Designing a minibinder for an SGNH hydrolase-type esterase

An arginine on one of the target's helices meets three side chains of the starting binder at once: two acids pair with its charge, and an isoleucine rests against it. The target is an SGNH hydrolase-type esterase domain-containing protein from Pseudomonadota, and its partner is a 94-residue minibinder.

Target sequence: MLECLILGDSIARGTGRAVNALYDPGCDVQAEQSASTERILAWQKPAKYYGTIIVAVGSNDAAGRRLSDRLARLRRGLATRKVVWLLPYARPQAYAVRSIAVRYGDRVIDLATFRSRDRVHPASYGDIANALFE

Starting binder sequence: GMMEALAKLEKTRQEGLKEMKKFSKEFPKHKEIYEAAFFQFARFVAIAKEEVVEAAFDEELSPKEEEEKMEEIVEDIQSLKNLLIREFKNIAKQ

Predicted structure:
């Protein structure tokens, strides 16, 4: 049975709300406003296999080597057939996330291709939800 | 060091392979699913081996930091193998 998880910061929370408004059953959501990648690594994940994991992280991290290392560790820990990364609007952090996605053959959706409310959050999470499942 | 971490990663890959073959033999209707899951795991092990080599030649890491990163990579892959086996068991129930 294929299930999905949406994991991450406030962007994951907004995306999760939109996905779950459009689909029934939706995805499980594990999200926290302002969460850094380090914070997310410390979480206890739900104890089940997911066919797809959607990850929104990086907006609350300083760019650099530590972010890249933490993203690699986060990705190595995801037991799933498919990962979709939502790239943050901030370009250095987006590059770090894209680099991990390329290394693992994951899909990316770049939030920067969608209108932003405040250069951190998309104006419409419905558009993100539609892009995830098109 | 590097050679020890690489050996542990290869041992972990072999353990996953053994389990994949066991489940494929016992539940042949799921063979393609088990093989696909193992193939993905094997690819992640290959990436982890690359990361170990990168750490060994990273001039910005102290010897202590280097060893800690290698241990971290090995532990992450060992944990991933355990999740793979859990998924094999879940598939077997279907």
């Amino acid at each position: 049975m294929l299930e999905c998880l949406i994991l991450g910061d406030s962007i994951a929370r907004g995306t999760g709300r939109a996905v779950n408004a459009l689909y029934d059953p939706g995805c499980d959501v594990q999200a926290e406003q302002s969460a850094s990648t380090e914070r997310i690594l410390a979480w206890q994940k739900p104890a089940k296999y997911y066919g797809t994991i959607i990850v929104a992280v990086g907006s609350n991290d300083a760019a650099g080597r530590r972010l890249s290392d933490r993203l690699a560790r986060l990705r190595r820990g995801l037991a799933t057939r498919k990962v979709v990364w939502l790239l943050p609007y901030a370009r250095p952090q987006a590059y770090a996330v894209r680099s991990i996605a390329v290394r693992y053959g994951d899909r990316v959706i770049d939030l920067a291709t969608f209108r932003s409310r405040d250069r951190v959050h998309p104006a419409s999470y419905g558009d993100i939800a539609n892009a995830l499942f098109e | 060091g590097m050679m020890e971490a690489l050996a542990k990663l290869e041992k972990t890959r072999q353990e996953g392979l053994k389990e994949m073959k066991k489940f494929s033999k016992e539940f042949p209707k799921h063979k393609e699913i088990y093989e696909a899951a193992f193939f993905q795991f094997a690819r992640f092990v290959a990436i982890a081996k690359e990361e170990v080599v990168e750490a060994a030649f990273d001039e910005e890491l102290s010897p202590k930091e280097e060893e800690e990163k290698m241990e971290e990579i090995v532990e992450d892959i060992q944990s991933l193998k355990n999740l793979l086996i859990r998924e094999f068991k879940n598939i077997a129930k279907q």

That arginine is target R76, and the binder approaches it with helices 2 and 3. Each variant makes an edit to the binder and is compared with the baseline, the best design so far. All structures and binding effects here are computed, not measured.

1. Problem: What does F44->T, in helix 2, do to the starting design? Solution: It is computed to be strongly favorable and becomes the baseline. Phenylalanine lies against target Y104, while threonine touches both Y104 and R76. Binder I77 also reaches target R76, though binder Q40 loses its hydrogen bond to the backbone of target R81. Removing the bulky ring probably lets both helices settle around the arginine.

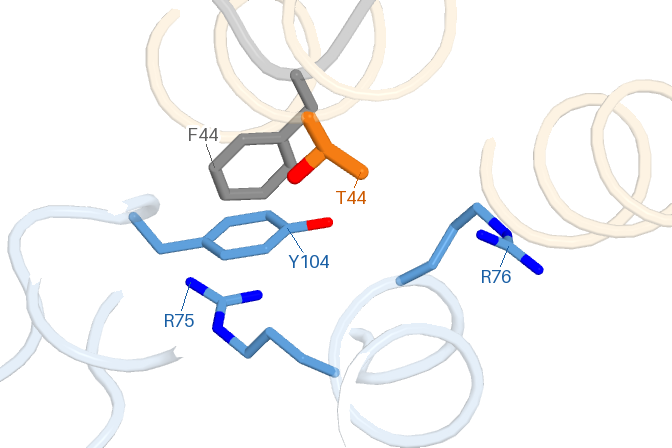
F44->T near target R75, R76 and Y104, with the old side chain gray, the new one orange and target residues blue. Each close-up shows one of several predicted models, with close polar atoms joined by dashes; some don't hold up in repeat predictions, and the text doesn't count them.

2. Problem: How does E51->Y, farther along helix 2, fare? Solution: This variant is computed to be strongly unfavorable and is dropped. The glutamate forms a salt bridge with target R76, whereas with tyrosine the binder cannot be placed reliably. There are thus no new contacts to interpret, but a large ring may simply not fit here.

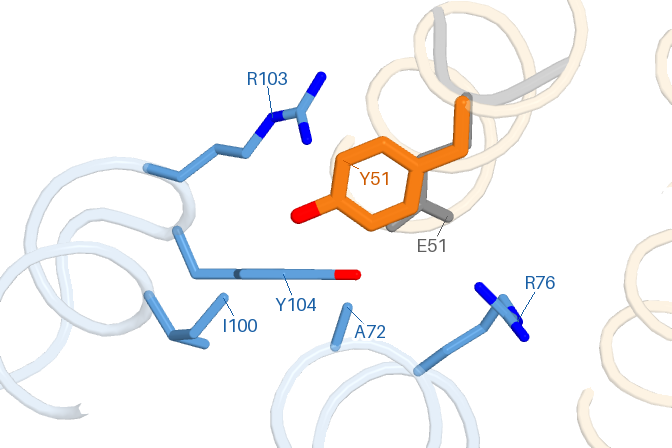
E51->Y laid onto the earlier design's pose, with target A72, R76, I100, R103 and Y104.

3. Problem: What follows from I47->W in helix 2? Solution: The edit is computed to be unfavorable, so isoleucine stays. Both side chains contact target R103 and Y104, and tryptophan adds a hydrogen bond to the R103 backbone. Binder E51 gains contact with target R76, while binder E50 and E54 lose their salt bridges to target R103. The indole's bulk may disturb the local fit more than a hydrogen bond can repay.

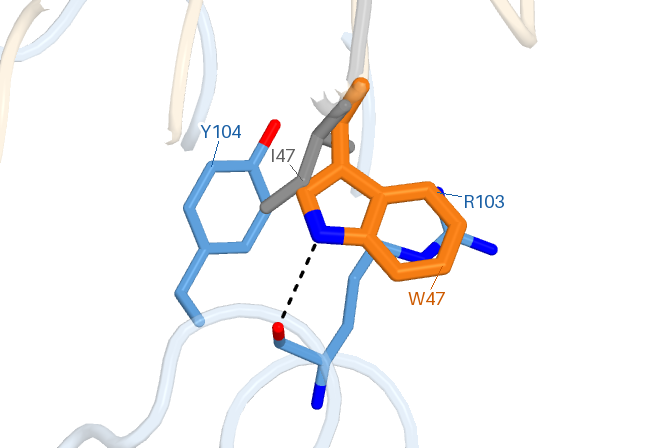
I47->W beside target R103 and Y104.

4. Problem: What is the effect of A36->D, earlier in helix 2? Solution: It is computed to be neutral and is not kept. Alanine and aspartate both only graze target R81. An acid near an arginine might form a salt bridge, but none appears here.

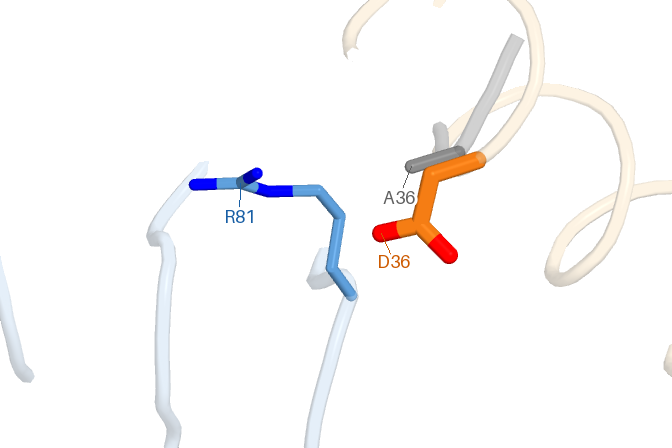
A36->D with target R81.

5. Problem: How does I47->V compare with the baseline? Solution: The two are computed to be about level, and isoleucine remains. Valine, one carbon shorter, still sits against target R103 and Y104. Binder I33 gains contact with target R81, and binder Q40 a hydrogen bond to target R75, without evident benefit. Either compact, branched side chain seems adequate.

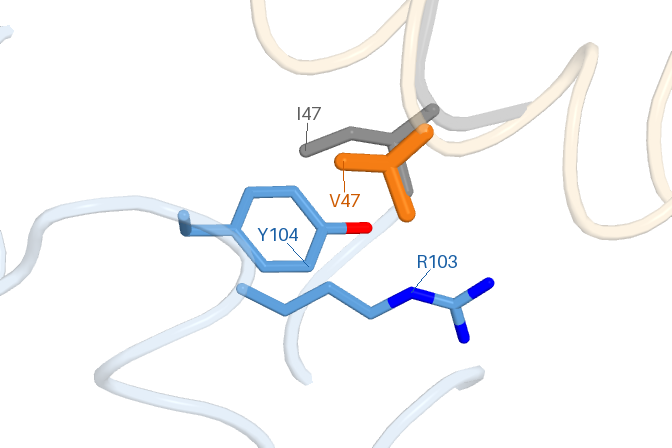
I47->V beside target R103 and Y104.

6. Problem: What happens with E87->I in helix 3? Solution: Computed to be favorable, the edit is carried forward, making F44->T+E87->I the baseline. Glutamate touches only target Y49, while isoleucine lies along A47, K48 and Y49 of that target loop. Binder N90 gains a hydrogen bond to the backbone of target A47, binder L80 reaches target G77, and binder L83 moves from target A79 to K45. Binder T44 loses target Y104, and binder E72 its salt bridge to target R76. A nonpolar side chain plausibly suits the loop's carbon-rich surface and seats the helix better.

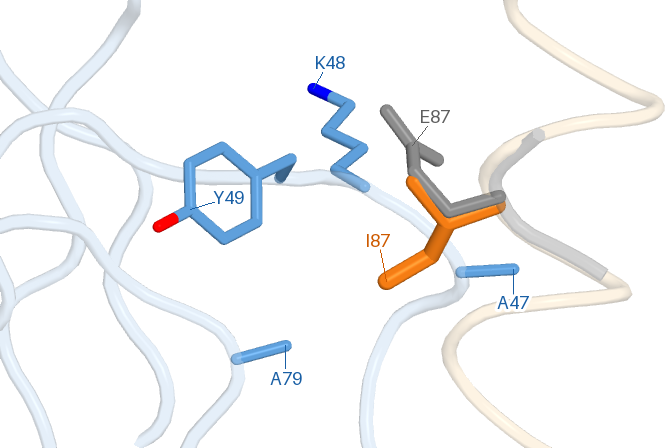
E87->I with target A47, K48, Y49 and A79, the old binder laid onto the new pose.

7. Problem: What does I87->D do at the same position? Solution: It is computed to be strongly unfavorable, and isoleucine is retained. In place of contacts with target A47, K48 and Y49, aspartate makes a salt bridge with target R39, and the binder adopts a different pose. Short and charged, aspartate probably offers the loop even less nonpolar surface than glutamate does.

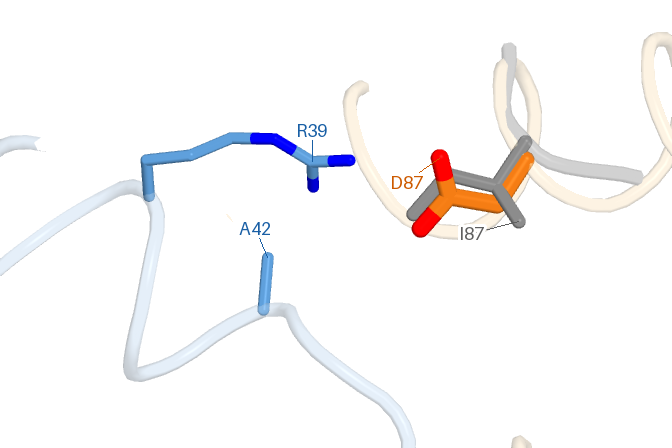
I87->D with target R39 and A42, the old binder laid onto the new pose.

8. Problem: How does the design respond to E54->W, late in helix 2? Solution: The effect is computed to be neutral, leaving the baseline in place. Glutamate pairs with target R103, while tryptophan finds no lasting partner. Binder E50 loses its bridge to the same arginine, which suggests that these two charge pairs contribute little.

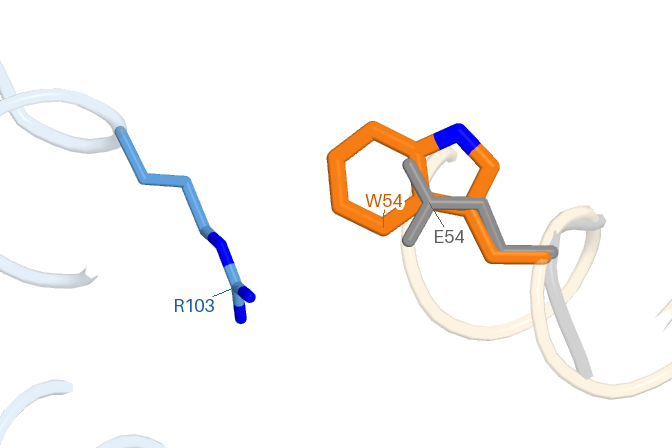
E54->W with target R103.

9. Problem: What comes of I33->L in helix 2? Solution: This swap is computed to be neutral and is not adopted. Isoleucine touches target L2, and leucine touches target Y49 instead. Binder L83 shifts from target K45 to A47, binder L84 leaves target Y49, and binder R43 nears the similarly charged target R75. This region seems to accept more than one packing arrangement.

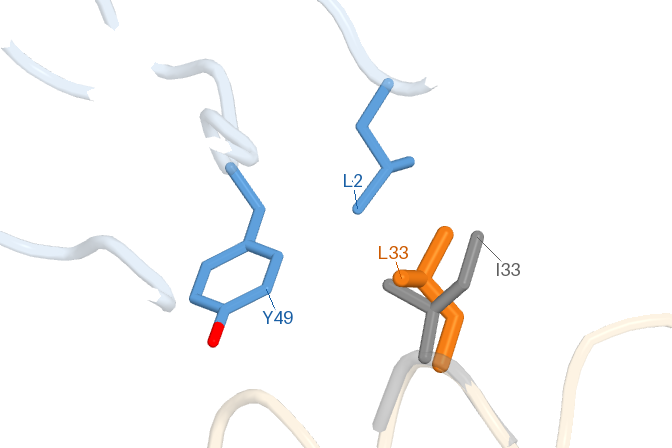
I33->L with target L2 and Y49.

10. Problem: Where does E54->N leave the design? Solution: It is computed to be about even with the baseline, which stands. Uncharged asparagine makes no stable target contact, and the salt bridges from binder positions 50 and 54 to target R103 disappear. Binder I33 and L84 also lose their packing. With two very different replacements tolerated, position 54 appears undemanding.

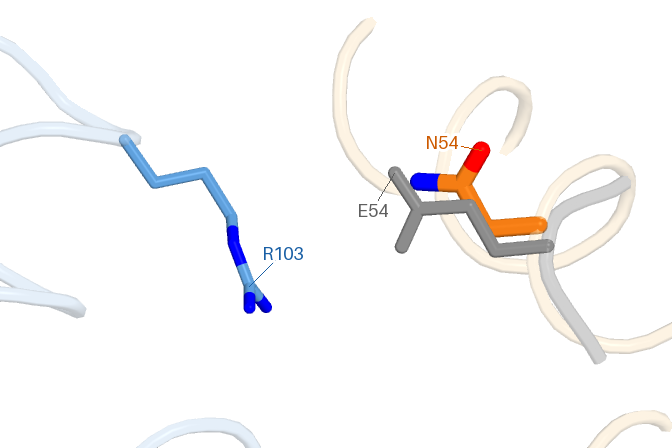
E54->N with target R103.

11. Problem: What does I47->V do now that the binder carries I87? Solution: Again it is computed to be neutral and is not kept. Valine preserves isoleucine's contacts with target R103 and Y104, while binder I33 parts from target L2 and binder L84 from target Y49. Those two contacts look dispensable.

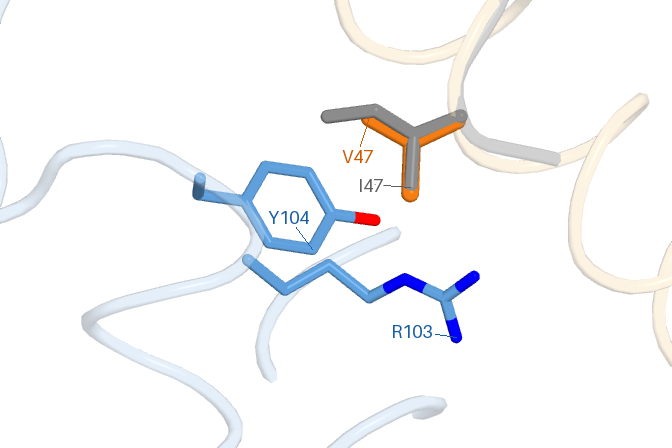
I47->V beside target R103 and Y104.

12. Problem: How does E50->V in helix 2 turn out? Solution: The variant is computed to be no better or worse, so glutamate stays. Valine gives up the salt bridge to target R103 and makes no consistent contact of its own. That bridge may be worth little because water competes well for exposed charges.

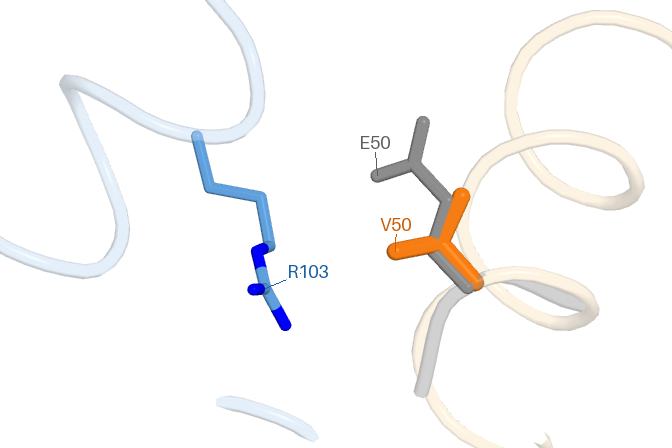
E50->V with target R103.

13. Problem: What is the result of E51->G? Solution: It is computed to be neutral, and the baseline is unchanged. Glutamate here bridges target R76 and R103, whereas glycine merely brushes R103. Since the whole side chain can go, the trouble with tyrosine in variant 2 more likely comes from added bulk than from lost charge, although the baselines differ.

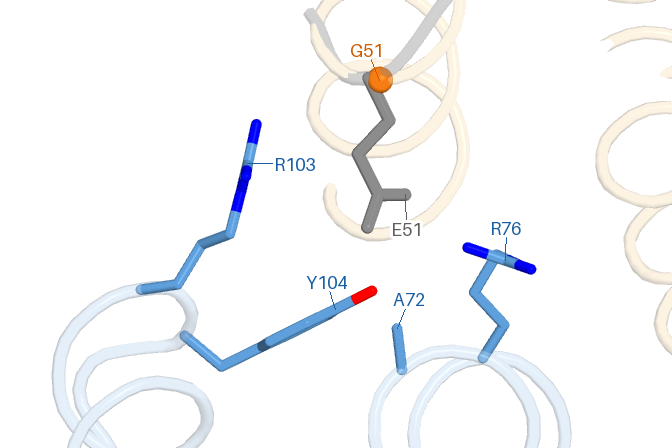
E51->G with target A72, R76, R103 and Y104.

14. Problem: What about D58->N, in the loop between helices 2 and 3? Solution: This edit is computed to be neutral and is left behind. Asparagine has nearly aspartate's shape but no charge, and the salt bridge to target R65 vanishes with nothing in its place. The design apparently does not depend on that pair.

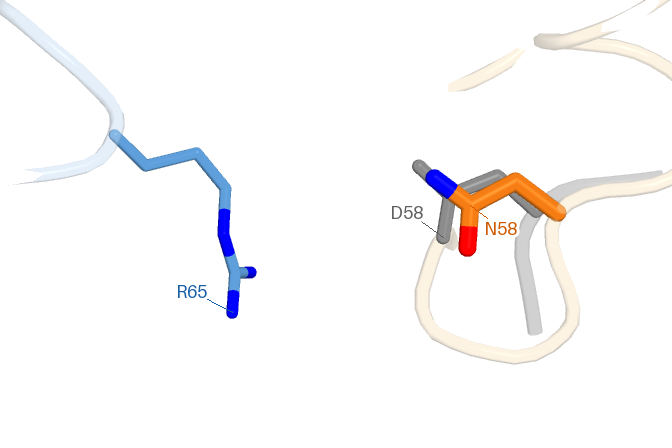
D58->N with target R65.

15. Problem: How does N90->I, late in helix 3, fare? Solution: It is computed to be strongly unfavorable, so asparagine stays. The hydrogen bond to the backbone of target A47 is lost, and isoleucine, whose side chain cannot form one, holds no steady contact. Binder I33, L83 and L84 also let go of target L2, K45 and Y49, respectively. Variant 9 loses those three pairings without penalty, which points to the hydrogen bond as the likelier cause.

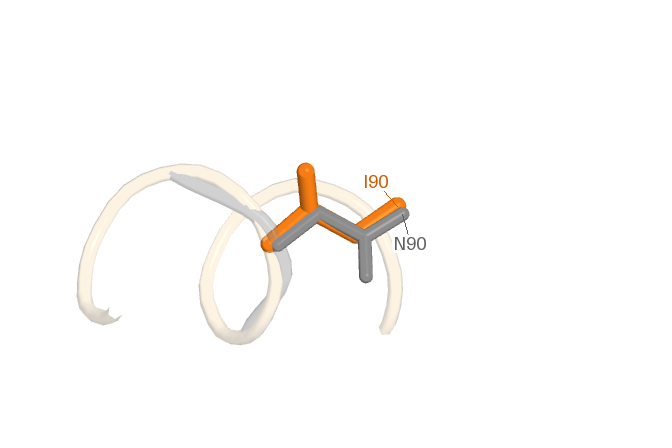
N90->I, the old binder laid onto the new pose, with no target residue near enough to draw.

16. Problem: What does R43->K do in helix 2? Solution: The exchange is computed to be neutral and is not carried forward. Arginine donates a hydrogen bond to the backbone of target Y104, while the shorter lysine keeps the charge but scarcely reaches that residue. Backbone hydrogen bonds, it seems, are not all equally valuable.

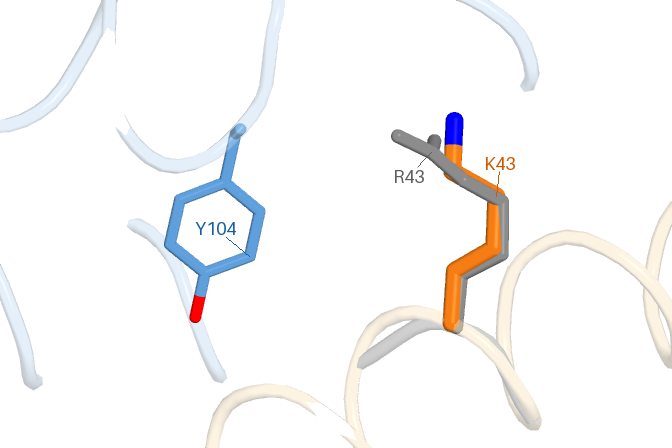
R43->K with target Y104.

17. Problem: What follows from K69->Q in helix 3? Solution: Computed to be neutral, it leaves the baseline as it is. Lysine forms a salt bridge with target D69 but also sits near the positive target R65, and glutamine only skims both. Losing an attraction and a repulsion together may roughly cancel out.

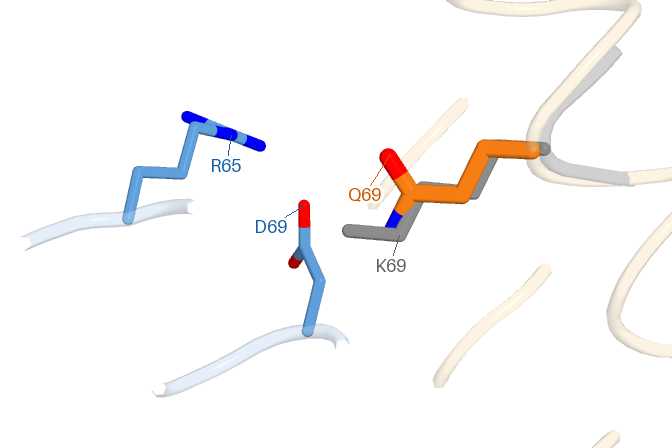
K69->Q with target R65 and D69.

18. Problem: How does R43->V compare with the baseline? Solution: It is computed to be about equal, and arginine remains. Valine loses the hydrogen bond to the backbone of target Y104 and has no persistent target contact. Taken with the lysine result, this suggests that position 43 needs neither that bond nor a positive charge.

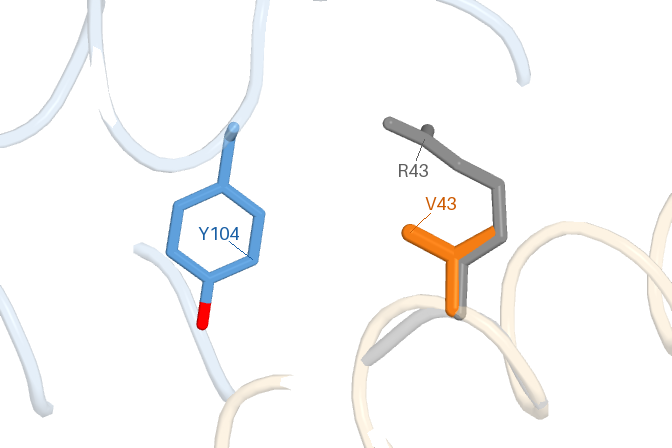
R43->V with target Y104.

The best design overall is F44->T+E87->I, computed to be strongly favorable relative to the start, with a confidently predicted interface.

Final binder sequence: GMMEALAKLEKTRQEGLKEMKKFSKEFPKHKEIYEAAFFQFARTVAIAKEEVVEAAFDEELSPKEEEEKMEEIVEDIQSLKNLLIRIFKNIAKQ

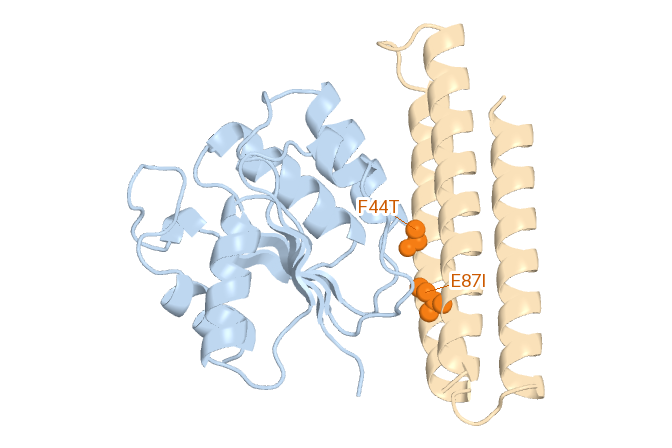
The whole final complex, with the target pale blue, the binder pale orange and the side chains from F44->T+E87->I as orange spheres.

For this target, the predictions favor a small side chain, threonine, at binder position 44 beside target R76. They favor a nonpolar isoleucine at binder position 87, along target A47, K48 and Y49, and an asparagine at binder position 90 to hydrogen bond with that loop's backbone. At binder position 47, isoleucine or valine suits target R103 and Y104. Binder I73, D76 and I77 also surround target R76 in the model, but no variant tests them.

Although the site is rich in arginine, the salt bridges from binder positions 50, 51, 54 and 58 can each be given up at little predicted cost, which does not show that all could go together. Binder positions 33, 36, 43 and 69 also tolerate the edits tried. The predictions favor a binder that avoids large aromatic rings at 44, 47 and 51, an acid at 87, and a nonpolar replacement for the asparagine at 90.